The target is an antibiotic biosynthesis monooxygenase from Cyanophyceae, possibly a single domain of it.

Target sequence: MTQLTVVAKIQAKSGSEAVLYQELLQLIQPTLLEEGCLNYDLHRSIEDKTLFLFYENWASRVFWEKQIVSEHIGVFQKNTEGLIENWELLLMKPEKSRS

Starting minibinder sequence: QRRESREEIEEELAELRRLVREILSPGAGDKDEKRALIVEFFKLFLETNDPEVKKKVARALLQVMDSNKDEFPDDMIVQIARAIVKERYAELTQ

Predicted structure:
Amino acid sequence: MTQLTVVAKIQAKSGSEAVLYQELLQLIQPTLLEEGCLNYDLHRSIEDKTLFLFYENWASRVFWEKQIVSEHIGVFQKNTEGLIENWELLLMKPEKSRS
Amino acid sequence: QRRESREEIEEELAELRRLVREILSPGAGDKDEKRALIVEFFKLFLETNDPEVKKKVARALLQVMDSNKDEFPDDMIVQIARAIVKERYAELTQ
């Protein structure tokens, strides 16, 4: 299995950042309980209060793919309808391991 | 994992085709229903281990998503699912 790193950038619409922040926080504990989740760390931009970032590592891509259809992701999508300006996912693999 | 017979696989595919037709029929414009079916087909795609079944589900799912792509412009789950299925379908057809 090849470890997967995911960087998820999520930008709130102006004025929606406080509500979006609370919904992003709700993702943390359920996601950490998913099989194969190694870390799930929320960050907020210092210079742009509407910009958030998840830094994630998964034991494999298959585990990450399964969490996309999890109940808590579905709840997040419904609760944040209209609050997100744009988003981006970067799927990467670690390059420093020799094994 | 699953050890489905050929008849069971073909029955599942026939049901999938029937549901696709229901989404696209006159009067079937409920966006929430289409979204739920897309997510359900994506779950089926992820759970299926047989490469031939996986390929057929992927083809049908991509057809549904492409036919309705203007209805879900801000739906992160649907867009991620489409990207995953498209990549996996390309791998399965090489």

All structures and changes in binding described here are a computational model's predictions, not observations.

What happens when p.Met76Gln puts an amide side chain in the binder's fourth helix?

Prediction: Affinity falls, and the starting design remains the current lead. Glutamine rests against the target's Trp87 as methionine did, but the backbone hydrogen bond to target Gln77 disappears. Binder Arg35 and Asp75 form hydrogen bonds to Gln77 instead, so the contacts give no clear reason for the decline.

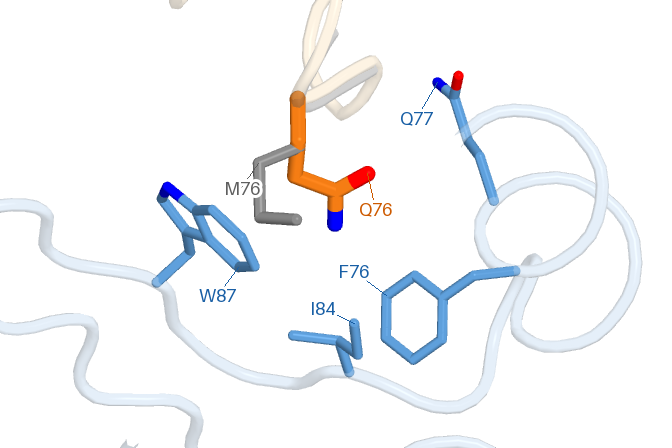
The p.Met76Gln mutation near target Phe76, Gln77, Ile84 and Trp87, with the old side chain gray, the new one orange and target residues blue. Throughout, dashed lines are the polar contacts of just the one model drawn; only those that persist from model to model count as bonds in the text.

How does an aromatic ring in the same helix fare, with p.Ile80Phe?

Prediction: The candidate is far inferior by the score and is dropped. Both side chains lie against the target's Trp64, Ile68, Trp87 and Leu89, and binder Phe42 now also reaches Ile68. This hydrophobic patch probably fits the compact, branched isoleucine closely and has trouble accommodating a larger, rigid ring.

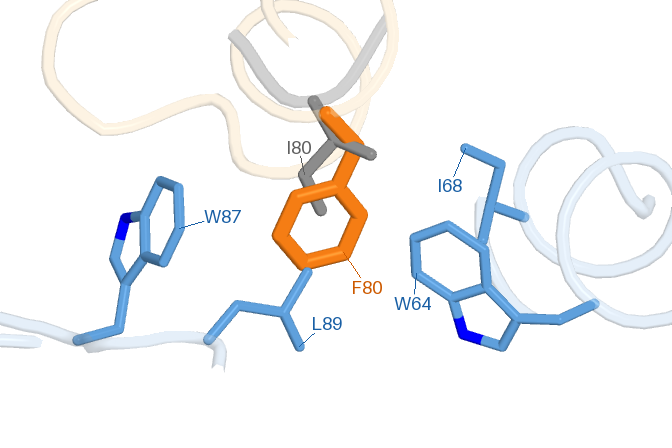
The p.Ile80Phe mutation among target Trp64, Ile68, Trp87 and Leu89.

What does p.Arg88Pro do, farther along that helix?

Prediction: The effect is negative, so the current lead stands. Arginine formed a salt bridge with the target's Glu65, despite lying near the like-charged target Arg61. Proline makes no lasting contact, and a new bridge from binder Lys31 to target Glu81 does not compensate. The lost charge pair may be responsible, as may proline's tendency to disrupt helices.

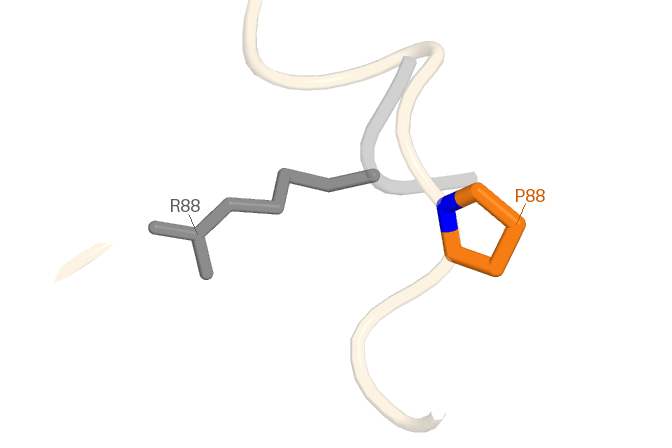
The p.Arg88Pro mutation, with the old binder overlaid on the new pose and no target residue near enough to draw.

Does removing a charge from the second helix, with p.Lys43Met, make a difference?

Prediction: Affinity holds about level, and the mutation is not kept. Methionine leans on the target's Val69 just as lysine did, while binder Leu46 gains contact with target Lys66. Lysine's hydrocarbon stem probably already supplies what the valine needs.

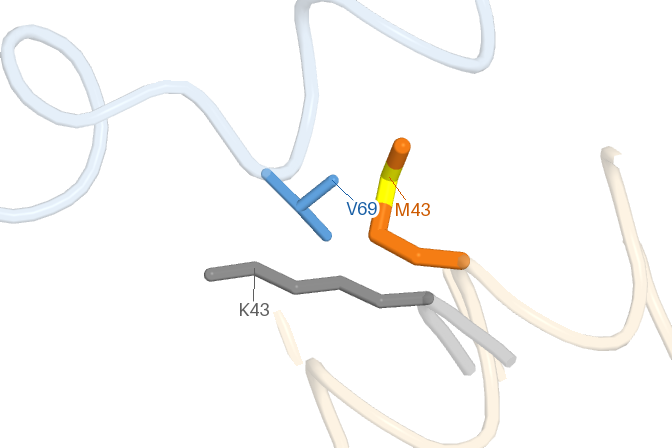
The p.Lys43Met mutation beside target Val69.

What comes of lengthening a side chain in the fourth helix with p.Ala81Met?

Prediction: Affinity rises, and this candidate becomes the current lead. Alanine had no consistent contact, whereas methionine grazes the target's Ile68 and Val69. Elsewhere, binder Lys31 pairs with target Glu81, binder Arg35 hydrogen-bonds to target Gln77, and binder Leu46 meets target Lys66, although binder Met76 loses its backbone bond to Gln77. The flexible methionine may fill space beside the hydrophobic surface, but its touch is so light that the surrounding adjustments could matter too.

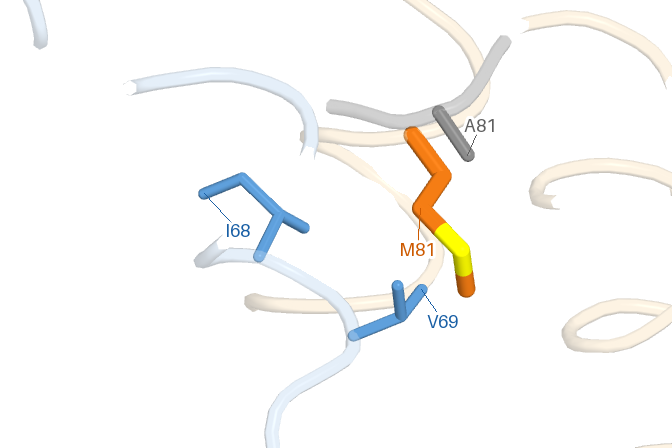
The p.Ala81Met mutation near target Ile68 and Val69.

With Met81 in place, what follows from reversing a charge in the second helix through p.Arg35Asp?

Prediction: The effect is roughly neutral, and arginine stays. It lay against the target's Gln77 and hydrogen-bonded to it, while the shorter aspartate only brushes that residue. The binder's Lys31 salt bridge also goes, but its Phe42 and Met81 settle against target Ile68. Either these changes offset each other or the polar contacts contribute little.

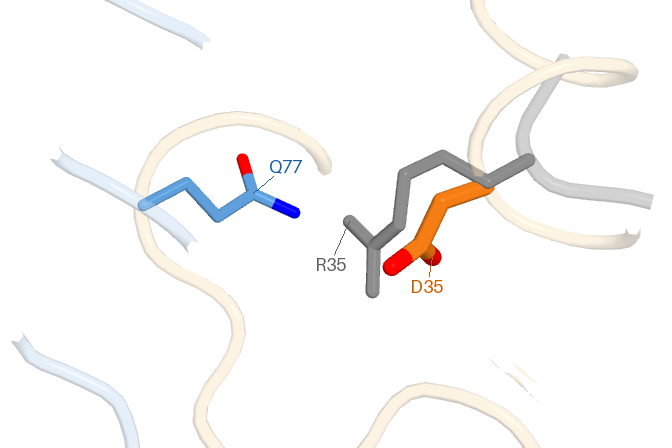
The p.Arg35Asp mutation beside target Gln77.

How is an acidic side chain received in the fourth helix, with p.Met76Glu?

Prediction: The candidate about ties with the current lead and is set aside. Methionine touched the target's Ile10 and Trp87; glutamate touches target Ile84 and Trp87, and binder Met81 sits more firmly against target Val69. Since a charged residue is tolerated, polarity alone is unlikely to explain the glutamine result, although that was obtained before Met81 was present.

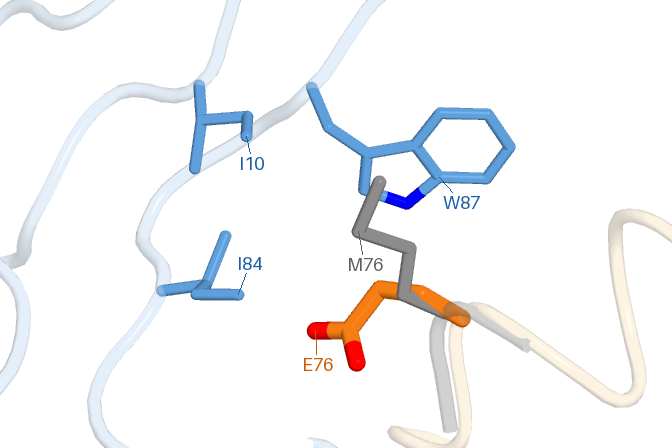
The p.Met76Glu mutation with target Ile10, Ile84 and Trp87.

What if p.Ile84Val trims a carbon from a side chain in that helix?

Prediction: Affinity is essentially unchanged, and isoleucine is retained. Valine preserves the contacts with the target's Trp64 and Glu65. It shares isoleucine's branching next to the backbone, which suggests that this compact shape suffices without the extra carbon.

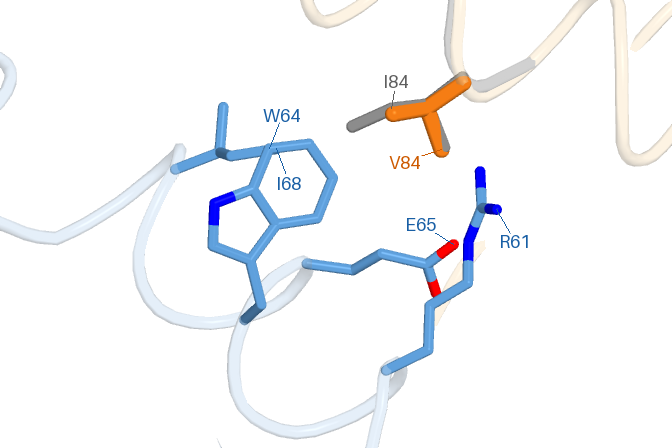
The p.Ile84Val mutation near target Arg61, Trp64, Glu65 and Ile68.

How does the loop before the fourth helix respond to p.Asp75Val?

Prediction: The effect is negative, and the candidate is discarded. Aspartate both touched and hydrogen-bonded to the target's Gln77. Valine keeps the touch but has no side-chain oxygen to accept a bond, and binder Arg35 loses its bond to Gln77 as well. A polar neighbor may suit the glutamine better, or aspartate may help shape the loop.

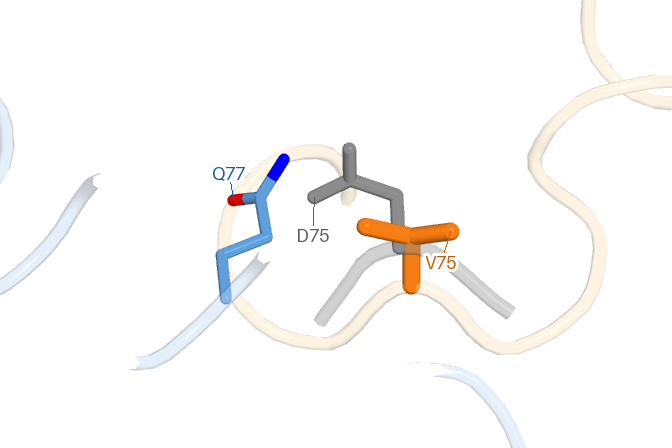
The p.Asp75Val mutation beside target Gln77.

And what of replacing an aspartate in the second helix, through p.Asp32Leu?

Prediction: Affinity hardly moves, leaving the current lead in place. Aspartate formed a salt bridge with the target's Lys78, whereas leucine finds no stable partner. Binder Arg35 and Asp75 lose their hydrogen bonds to target Gln77, and the backbone of binder Met76 regains its own. The salt bridge appears dispensable, and the hydrogen bonds around Gln77 seem able to trade places.

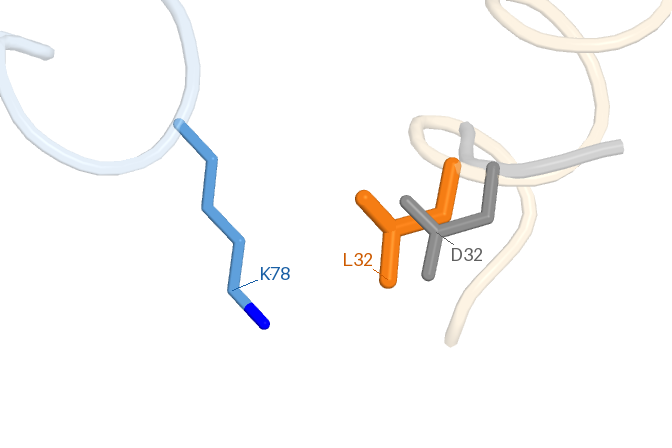
The p.Asp32Leu mutation near target Lys78.

What does a positive charge bring to the second helix in p.Leu46Lys?

Prediction: This candidate is inferior by the score and goes no further. Leucine nestled against the target's Glu65 and Lys66. Lysine keeps only the Glu65 contact, adding a salt bridge to it, while binder Arg35 exchanges its bond to target Gln77 for a bridge to target Glu81. Leucine probably covers the hydrocarbon portions of Glu65 and Lys66 better, and lysine brings a like charge toward Lys66. Added salt bridges need not improve a design.

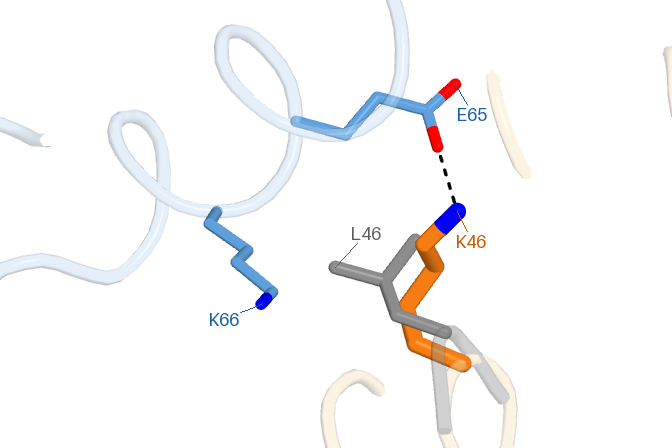
The p.Leu46Lys mutation with target Glu65 and Lys66.

How does a ring fare at another fourth-helix position, with p.Ile77Phe?

Prediction: There is no appreciable change in affinity, so the mutation is left behind. Isoleucine contacted the target's Ile73 and Gln77, and phenylalanine extends this to target Ile68 and Phe76, while binder Arg35 loses its hydrogen bond to Gln77. There seems to be more room here than at binder position 80, but wider contact brings no net benefit.

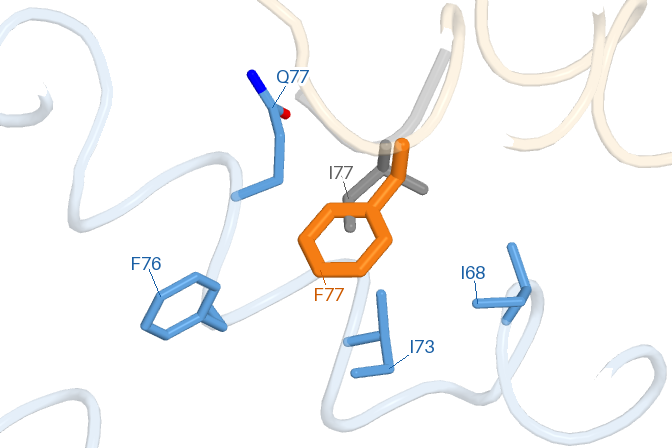
The p.Ile77Phe mutation among target Ile68, Ile73, Phe76 and Gln77.

What results when p.Ala83Arg adds a long, charged side chain to the fourth helix?

Prediction: The effect is positive, and the current lead now carries both Met81 and Arg83. Alanine made no sustained contact. Arginine stretches to a target strand, lying against Leu89 and hydrogen-bonding to its backbone. Its hydrocarbon stem suits the leucine and its tip can donate to a backbone carbonyl, which plausibly explains the gain. This comes even though binder Arg35 and Asp75 lose their hydrogen bonds to target Gln77.

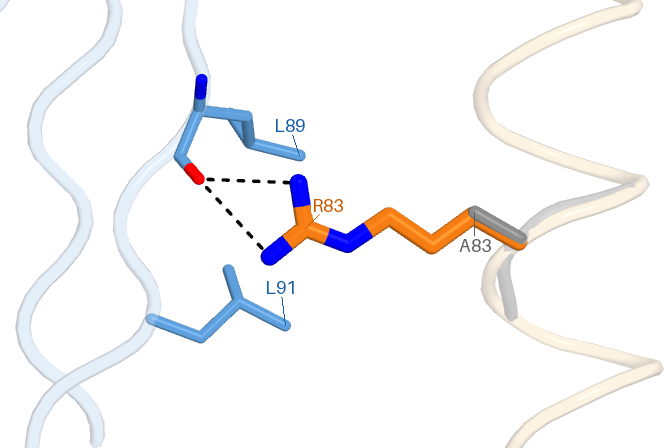
The p.Ala83Arg mutation near target Leu89 and Leu91.

On this background, how does a branched side chain do in the fourth helix, with p.Met76Ile?

Prediction: The candidate and the current lead are about equal by the score, and methionine stays. Isoleucine keeps the contact with the target's Trp87, swaps target Ile10 for target Ile84, and gives up the backbone hydrogen bond to target Gln77. That bond is therefore not always needed, and the earlier decline with glutamine remains unexplained.

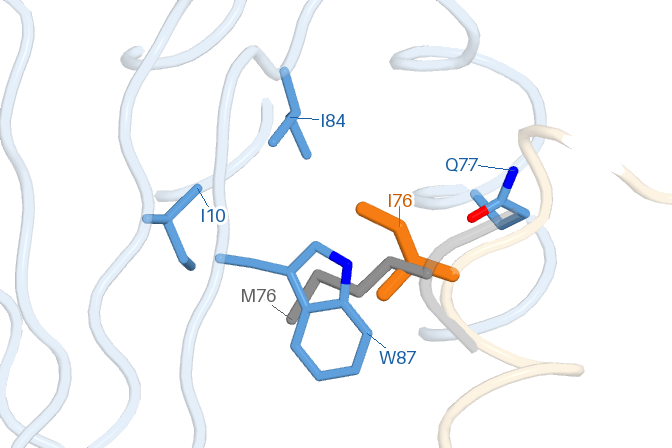
The p.Met76Ile mutation with target Ile10, Gln77, Ile84 and Trp87.

Does one extra carbon in the second helix matter, as in p.Val39Ile?

Prediction: The effect is negligible, and valine is kept. Either residue rests against the target's Val69, so the added carbon finds no new partner. Binder Met76 also slips away from target Ile10 without an evident net cost.

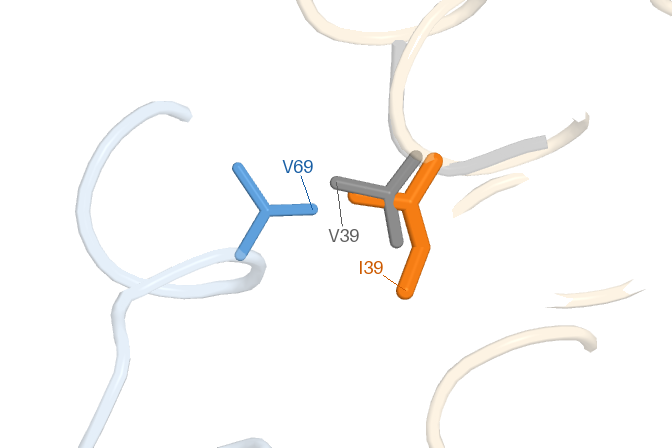
The p.Val39Ile mutation beside target Val69.

What about an unbranched side chain in the fourth helix, through p.Ile84Met?

Prediction: Affinity falls, and the mutation is rejected. Methionine still meets the target's Trp64 and Glu65, but the surrounding contacts shift. Binder Ile80 leaves target Ile68, binder Leu46 leaves target Lys66, and binder Arg88 loses its salt bridge to Glu65. Gains from binder Asp75, Met76 and Gln79, with target Gln77, Ile84 and Trp87 respectively, do not make up for this. Since valine was tolerated, methionine's greater length or lack of branching probably unsettles the fit.

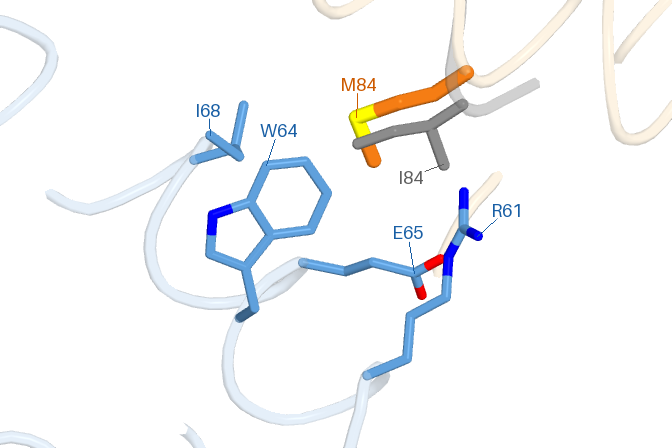
The p.Ile84Met mutation near target Arg61, Trp64, Glu65 and Ile68.

The best design overall is p.Ala81Met+p.Ala83Arg. Its predicted affinity is far above that of the starting design, and its interface is modelled with confidence.

Final sequence: QRRESREEIEEELAELRRLVREILSPGAGDKDEKRALIVEFFKLFLETNDPEVKKKVARALLQVMDSNKDEFPDDMIVQIMRRIVKERYAELTQ

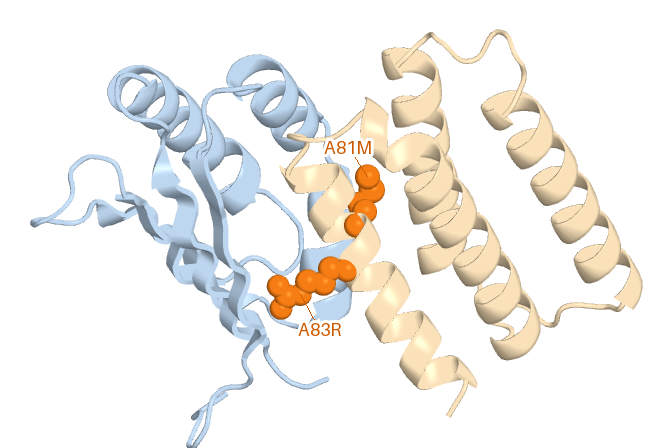
The whole final complex, with the target pale blue, the binder pale orange and the side chains that differ from the start as orange spheres.

What, then, does this target want from a binder? The predictions favor a fourth helix with compact, branched side chains at its center: isoleucine at binder position 80 against target Trp64, Ile68, Trp87 and Leu89, and isoleucine or valine at binder position 84. Around these, they favor methionine at binder position 81, reaching target Val69, and arginine at binder position 83, reaching target Leu89 and its backbone.

In the binder's second helix, Val39, Phe42 and Lys43 gather around target Val69, and position 46 prefers leucine to lysine. Binder Asp75 is worth keeping beside target Gln77, as is binder Arg88 opposite target Glu65; the neighboring bridge from binder Glu87 to target Arg61 is present but untested. Binder positions 32, 35, 39, 43 and 77 tolerate the substitutions tried, and position 76 accepts methionine, glutamate or isoleucine.

Above all, the predictions argue against phenylalanine at binder position 80. They also disfavor the binder carrying lysine at 46, valine at 75, glutamine at 76, methionine at 84 or proline at 88.